# An antibody interface with a PTS EIIB domain

A lone cysteine marks the site addressed here, on a PTS EIIB type-1 domain-containing protein from the Terrabacteria group. In such domains, a cysteine relays phosphate to an incoming sugar. The binder was an antibody Fv. Every structure and outcome below came from computation, and none was measured at the bench.

Target sequence: MRDRALKFIEALGGIDNIEEIEGCITRLRGTVVDAGKVDLKKLKGLGIVGQPILMGKGIQIVVGTYAELIGTAINEIMRGK

Starting antibody: VH: EVQLVESGGGLVKPGGSLKLSCTASGFTFSSYSMSWVRQTPEKRLEWVAFISKSGKIKYYPDTVKGRFTISRDNAENTLYLQMSSLKSEDTAIYYCARGSNGPLAYWGLGTTLTVSS VL: DIQMTQSPSSLSASLGGRVTITCKASQDIFKDLAWYQHKPGKGPRLLIHYASTLQPGIPSRFSGSGSGRDYSFSISNLEPEDVATYYCLQGMDDLSFGAGTKLELK

The prefixes H: and L: mark heavy- and light-chain residues, numbered sequentially along each chain. Unprefixed residues belong to the target.

In the starting model, H:Phe50 and H:Ile57 covered the cysteine, Cys24, while H:Ser33 and H:Ser100 hydrogen-bonded to Glu68. The light chain held Thr65 through L:Asp32 and L:Gly91, and Arg27 through L:Asp93. Each trial mutated the running best, initially this antibody, and was compared with it.

## The third loops and the Arg27 flank

In trial 1, H:p.Pro103Ala + L:p.Met92Phe was predicted to be unfavorable for binding. H:Pro103, in CDR-H3, had rested against Thr65 and Tyr66, and L:Met92, in CDR-L3, against Ile48, Val49 and Val63. The variant could not be placed reliably on the target. Alanine may have loosened one loop or phenylalanine crowded the other, but the pairing left the cause open.

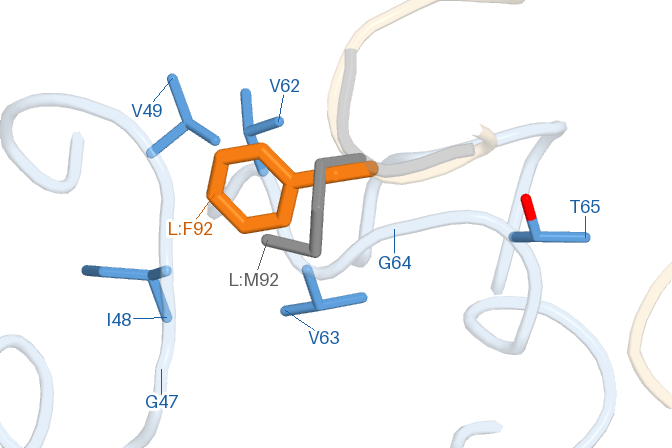
L:p.Met92Phe laid onto the earlier pose near Ile48, Val49 and Val63, with the old side chain gray, the new one orange and target residues blue. The close-ups each come from a single predicted structure, whose polar contacts are dashed; the text counts only contacts that most of the models share.

Carrying H:p.Tyr59Ser + H:p.Ser100Arg, the antibody of trial 2 was probably a weaker binder than the running best. H:Tyr59, in CDR-H2, had lain against Ile25 and Arg27, and H:Ser100, in CDR-H3, had bonded to Glu68. Arginine could in principle pair with that glutamate, but no dependable pose emerged to show whether it fitted.

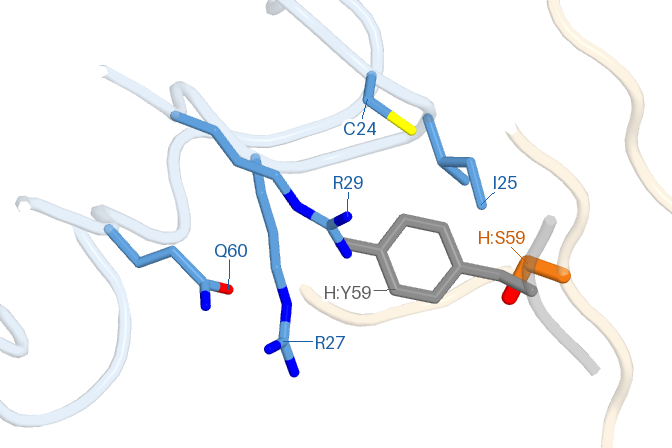
H:p.Tyr59Ser beside Ile25, Arg27 and Arg29.

With L:p.Met92Asp + L:p.Asp93Asn introduced in trial 3, the predicted affinity fell. The pair put a charge where methionine had met hydrophobic residues, and neutralized the aspartate that had formed a salt bridge with Arg27. Either could have been costly, and the resulting complex was too uncertain to distinguish them.

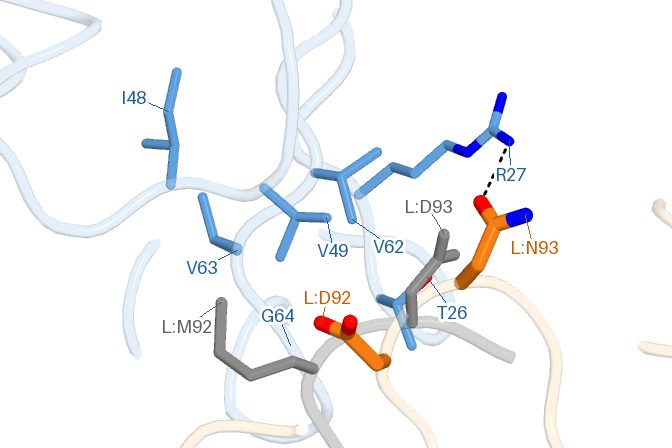
L:p.Met92Asp + L:p.Asp93Asn near Arg27, Val49 and Val62.

When L:p.Tyr50Lys + L:p.Leu95Ile was engineered in for trial 4, the target was predicted to find the antibody an essentially unchanged partner. In CDR-L2, lysine lay against Tyr66, which the original tyrosine had only grazed. In CDR-L3, isoleucine preserved leucine's hydrophobic contact with Ile25. Neither mutation was retained.

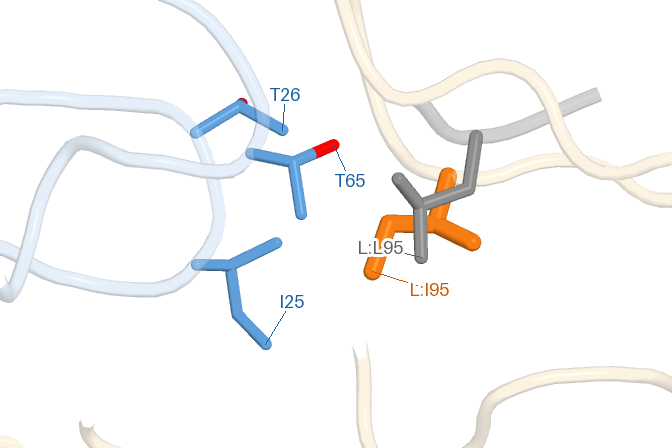
L:p.Leu95Ile near Ile25 and Thr26.

Trial 5 flagged H:p.Tyr59His + H:p.Pro103Met as probably looser than the running best. A smaller ring replaced the tyrosine beside Ile25 and Arg27, and a flexible chain replaced the proline beside Thr65 and Tyr66. The binding geometry was unresolved, so neither change could be singled out.

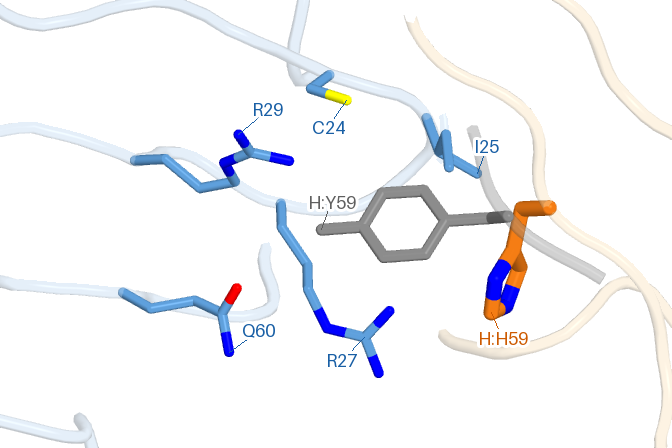
H:p.Tyr59His beside Ile25, Arg27 and Arg29.

After H:p.Ser100Tyr + H:p.Pro103Leu in trial 6, the antibody was expected to hold the target more loosely than the running best did. Both mutations enlarged CDR-H3 residues, one facing Glu68 and the other Thr65 and Tyr66. Crowding was plausible, although no trustworthy pose was available to confirm it. The starting antibody remained the running best.

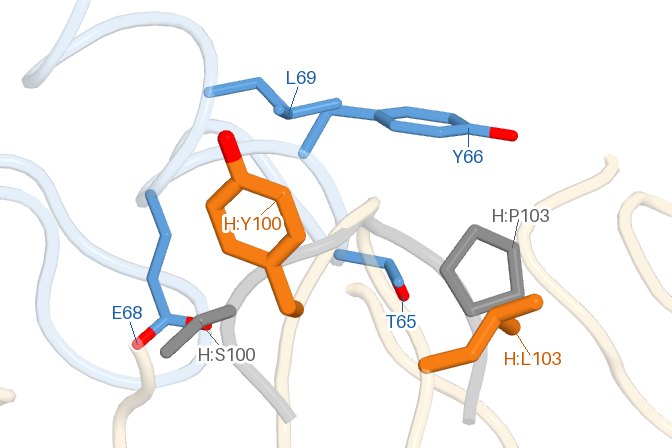
H:p.Ser100Tyr + H:p.Pro103Leu near Thr65, Tyr66, Glu68 and Leu69.

## The strand surface and the Thr65 loop

In trial 7, H:p.Phe50Val + H:p.Ile57Tyr was computed to be favorable, and the pair was carried forward. Valine kept the contacts with Cys24 and Ile25 but no longer reached Glu68. Tyrosine left Cys24 to lie across Glu22 and Arg29, whose long side chains can support a flat ring.

The rest of CDR-H2 also engaged: H:Ser52 met Cys24, H:Ser54 hydrogen-bonded to Glu22, and H:Lys56 formed a salt bridge with Glu20. Meanwhile, H:Trp47 left Ile25, L:Phe30 left Gly47, and H:Ser100 lost its side-chain bond to Glu68. Redistributing bulk apparently seated the loop better on the target's strands, though the credit belonged to the pair.

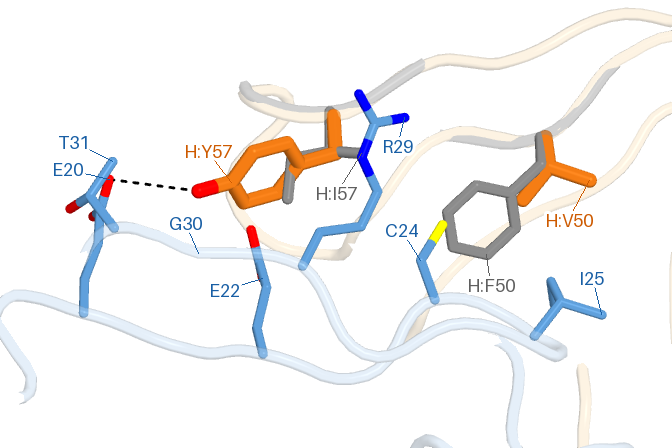
H:p.Phe50Val + H:p.Ile57Tyr near Glu22, Cys24, Ile25 and Arg29, with the old binder laid onto the new pose.

Carrying L:p.Asp32Glu + L:p.Tyr50His, the antibody of trial 8 was probably no different a binder from the running best. Glutamate in CDR-L1 preserved the hydrogen bonds to the backbone and side chain of Thr65 and leaned on Gly64, while histidine reached Tyr66. However, H:Pro103 lost touch with Thr65 and Tyr66, and L:Gly91 lost a bond to Thr65. Gains and losses may have cancelled, and the pair was set aside.

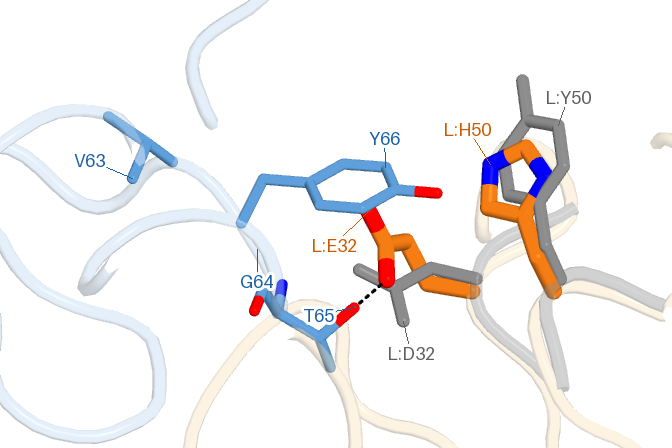
L:p.Asp32Glu + L:p.Tyr50His beside Gly64, Thr65 and Tyr66.

With H:p.Tyr59Asp introduced alone in trial 9, the predicted affinity rose, and the variant became the running best. The tyrosine, by then resting against Cys24 and Arg27, gave way to a carboxylate that formed salt bridges with Arg27 and Arg29. Charge complementarity was the likely reason. The ring was evidently dispensable here, and the serine and histidine tried earlier in pairs had offered no negative charge.

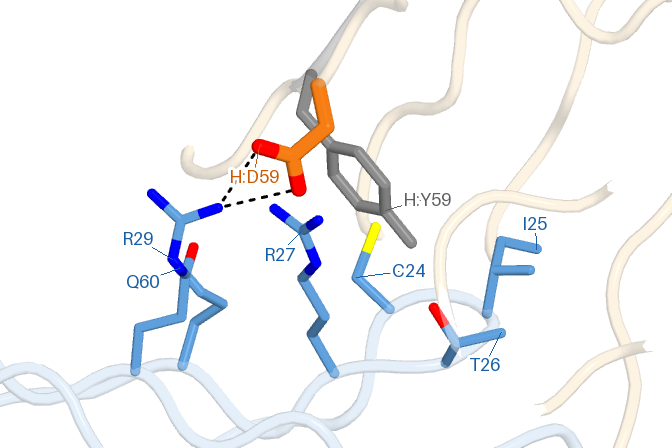
H:p.Tyr59Asp beside Cys24, Arg27 and Arg29.

## Polar contacts around Glu68, Thr65 and Glu22

When H:p.Ser100Gly + L:p.Asp93Gln was engineered in for trial 10, the target was predicted to find the antibody a looser partner. Glycine kept the backbone hydrogen bond to Glu68, although neighboring H:Asn101 left Leu69. Glutamine gave up the salt bridge with Arg27 and only brushed Thr26, Val49 and Val62. As in trial 3, removing this charge accompanied a setback, but a more flexible CDR-H3 could also have contributed.

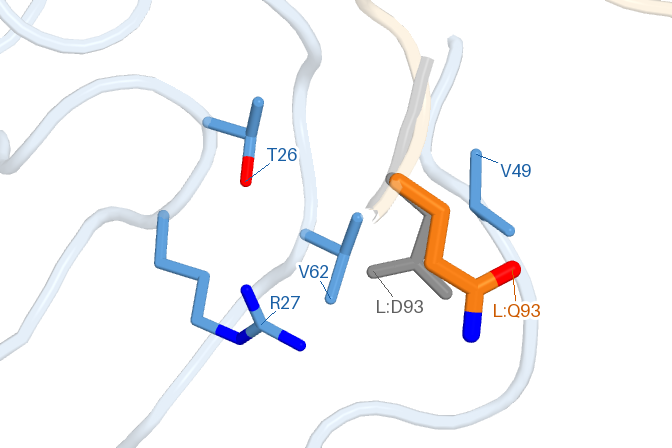
L:p.Asp93Gln near Thr26, Arg27, Val49 and Val62.

Trial 11 flagged H:p.Ser33Asp + L:p.Met92Thr as probably indistinguishable from the running best. In CDR-H1, aspartate traded serine's bond with Glu68 for one to the Ile25 backbone and contact with Cys24, but brought its charge close to that of Glu68. H:Ser100 also lost its backbone bond to that glutamate. Threonine exchanged methionine's contact with Val49 for a main-chain bond with Gly64. The new bonds may have offset the repulsion, and the pair was not kept.

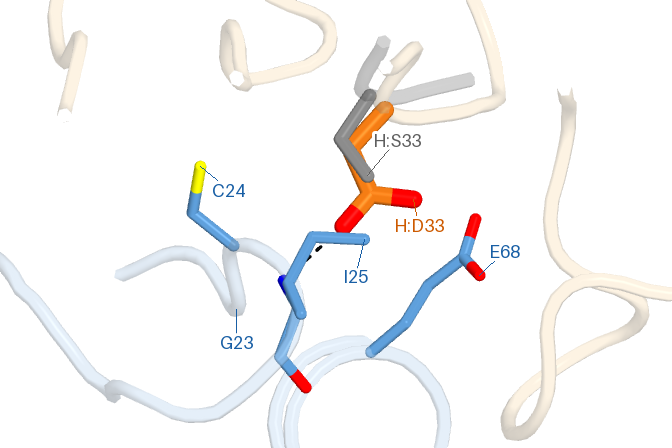
H:p.Ser33Asp near Cys24, Ile25 and Glu68.

After H:p.Pro103Ala alone in trial 12, the antibody was expected to hold the target more loosely than the running best did. Proline had fitted against Thr65 and Tyr66, whereas alanine scarcely reached Thr65. H:Gly102 gained a backbone bond to Thr65, but hydrogen bonds were lost from H:Ser100 to Glu68, L:His49 to Tyr66 and L:Gly91 to Thr65. These scattered losses suggested that proline shaped the loop as well as touching the target, consistent with the earlier pairs that replaced it.

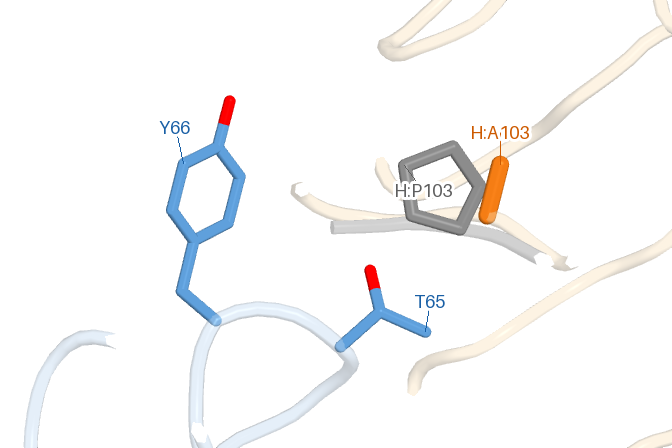
H:p.Pro103Ala beside Thr65 and Tyr66.

In trial 13, H:p.Ser52Thr + L:p.Asp32Gly was predicted to be strongly unfavorable. H:Ser52 had nestled against Glu22 and Cys24, hydrogen-bonding to the former, so an added methyl group may have lacked room. Glycine removed the carboxylate that held Thr65. No credible pose remained from which to apportion the loss.

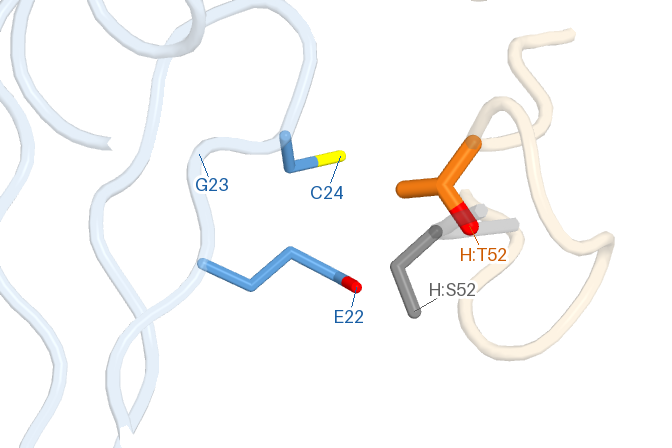
H:p.Ser52Thr beside Glu22, Gly23 and Cys24.

## The Glu20–Arg29 surface and the Tyr66 edge

Carrying H:p.Tyr57Ile + H:p.Pro103Gln, the antibody of trial 14 was probably a much weaker binder than the running best. Tyrosine had hydrogen-bonded to Glu20 and covered Glu22 and Arg29, whereas isoleucine touched only Cys24. Glutamine merely skimmed Thr65 and Tyr66. H:Ser33 lost Glu68, H:Val50 lost Cys24 and H:Ser54 lost Glu22, which new contacts from H:Gly102 to Thr65 and L:Met92 to Val63 apparently could not repay.

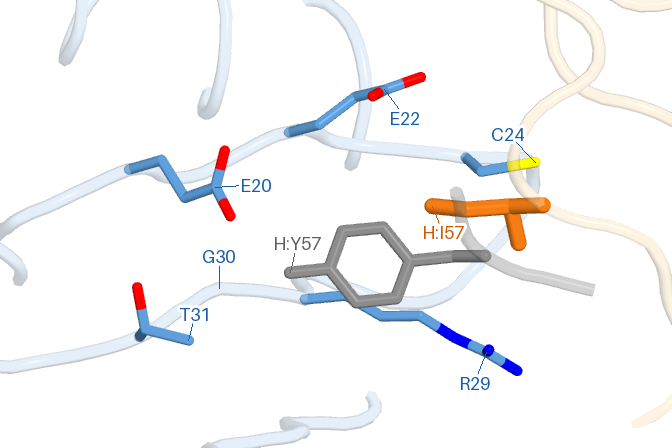
H:p.Tyr57Ile near Glu20, Glu22, Cys24 and Arg29.

With H:p.Gly99Pro + L:p.Tyr50Met introduced in trial 15, the predicted affinity rose sharply, and both mutations were carried forward. Methionine settled against Tyr66, which tyrosine had hardly met. Proline in CDR-H3, like the glycine before it, made only glancing contact with Glu68. H:Ser54 added a backbone bond to Glu22 and H:Tyr57 closed against Glu20, while H:Ser100, H:Asn101 and H:Pro103 released Glu68, Leu69 and Tyr66, respectively.

These contacts did not explain so large a gain, since lysine and histidine had also reached Tyr66 without net benefit. Proline may have stiffened CDR-H3 in a useful shape, but neither mutation was tried alone.

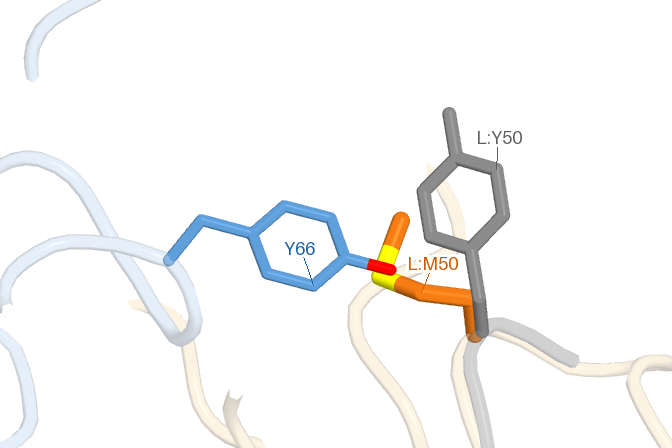
L:p.Tyr50Met beside Tyr66.

When H:p.Tyr57Pro + L:p.Gly91Gln was engineered in for trial 16, the target was predicted to find the antibody a far looser partner. Proline touched Glu22 and Cys24 but abandoned Glu20, Arg29 and Gly30. Glutamine in CDR-L3 kept the main-chain bond with Thr65 and engaged it through its side chain, yet L:Asp32 lost a bond to that residue. H:Asp59 also lost its salt bridge with Arg27. New contacts with Gly64, Thr65 and Thr72 seemingly failed to compensate.

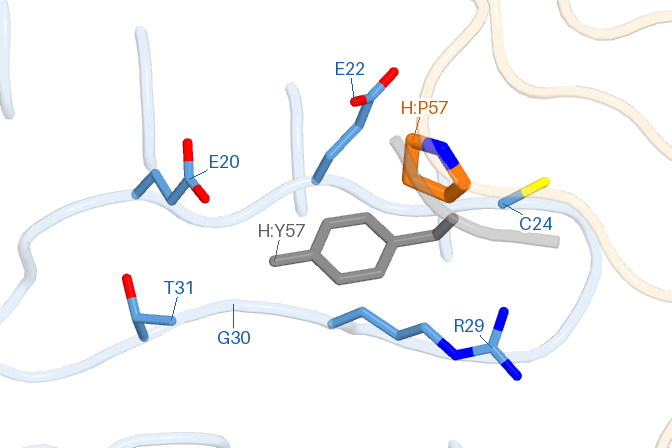
H:p.Tyr57Pro near Glu20, Glu22, Cys24 and Arg29.

Trial 17 flagged H:p.Tyr57Lys, made alone, as probably far looser than the running best. Lysine kept none of the tyrosine's contacts, lying instead against Cys24 with its positive charge near Arg29. H:Val50 and H:Ser52 left Cys24, and H:Ser52 lost its bond to Glu22, despite gains elsewhere at Tyr66 and Gly47. Repulsion may have contributed, but the feature shared with the isoleucine and proline variants was the missing phenolic ring.

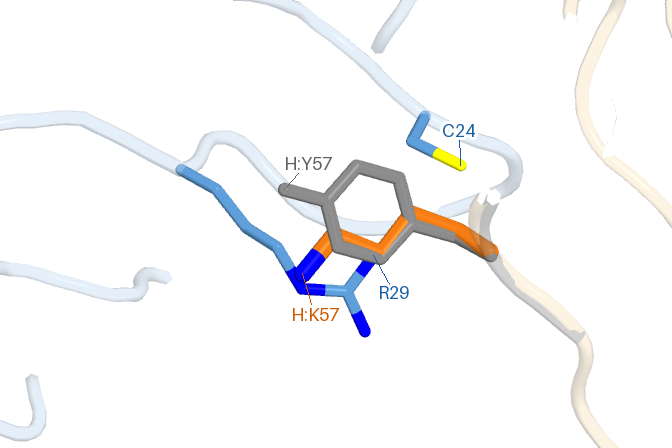
H:p.Tyr57Lys near Cys24 and Arg29, with the old binder laid onto the new pose.

After H:p.Pro99Arg + L:p.Leu95Phe in trial 18, the antibody was expected to hold the target much more loosely than the running best did. Arginine, replacing a proline that had scarcely met the target, bonded to the backbones of Ile25 and Thr65. Phenylalanine lost leucine's contact with Ile25 and found no stable substitute. The antibody shifted, drawing H:Val50 and H:Ser52 off Cys24 and H:Ser52 off Glu22, while H:Tyr57 met Cys24 and contacts formed at Tyr66 and Gly47. Added bulk at either position may have displaced it.

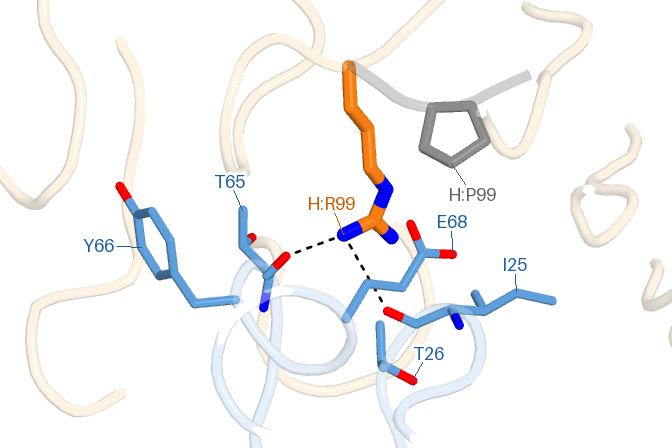
H:p.Pro99Arg near Ile25, Thr65 and Glu68.

## What the target wants from a binder

The best design overall came from trial 15 and carried H:p.Phe50Val + H:p.Ile57Tyr + H:p.Tyr59Asp + H:p.Gly99Pro + L:p.Tyr50Met. It was predicted to bind far better than the starting antibody, with a confidently modelled interface.

Final antibody: VH: EVQLVESGGGLVKPGGSLKLSCTASGFTFSSYSMSWVRQTPEKRLEWVAVISKSGKYKDYPDTVKGRFTISRDNAENTLYLQMSSLKSEDTAIYYCARPSNGPLAYWGLGTTLTVSS VL: DIQMTQSPSSLSASLGGRVTITCKASQDIFKDLAWYQHKPGKGPRLLIHMASTLQPGIPSRFSGSGSGRDYSFSISNLEPEDVATYYCLQGMDDLSFGAGTKLELK

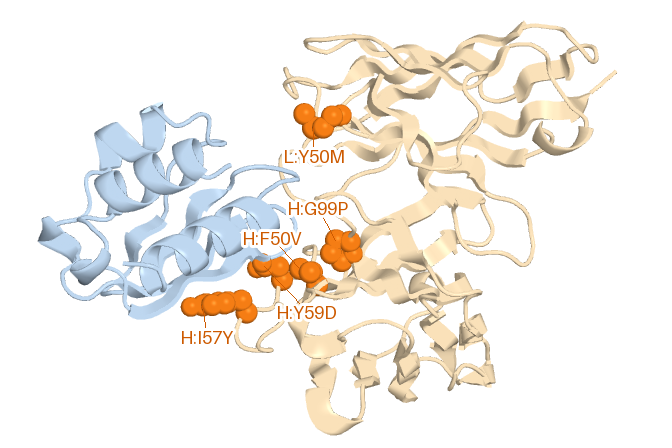
The whole final complex, with the target pale blue, the binder pale orange and side chains that differ from the start as orange spheres.

The predictions favored tyrosine at H:57, spanning Glu20, Glu22, Arg29 and Gly30, and aspartate at H:59, facing Arg27 and Arg29. These were the best-supported choices, with L:Asp93 and L:Asp94 supplying further negative charge at Arg27. Around Cys24, Ile25 and Glu22, the favored design used compact residues: H:Val50, H:Ser52 and H:Ser54, with an aliphatic side chain at L:95.

On the other side of the site, the predictions favored a carboxylate at L:32 and the backbone of L:Gly91 for Thr65, and H:Ser33 for Glu68. They supported keeping H:Pro103, and adopting H:Pro99 together with L:Met50 against Tyr66.

They argued most directly against lysine at H:57 and alanine at H:103. Paired mutations also cautioned against other replacements of those residues, removing the charge at L:32 or L:93, and adding bulk at H:52, H:100 or L:95 or arginine at H:99. New hydrogen bonds brought no predicted advantage in variants that loosened the hold of CDR-H2 on the target's strands.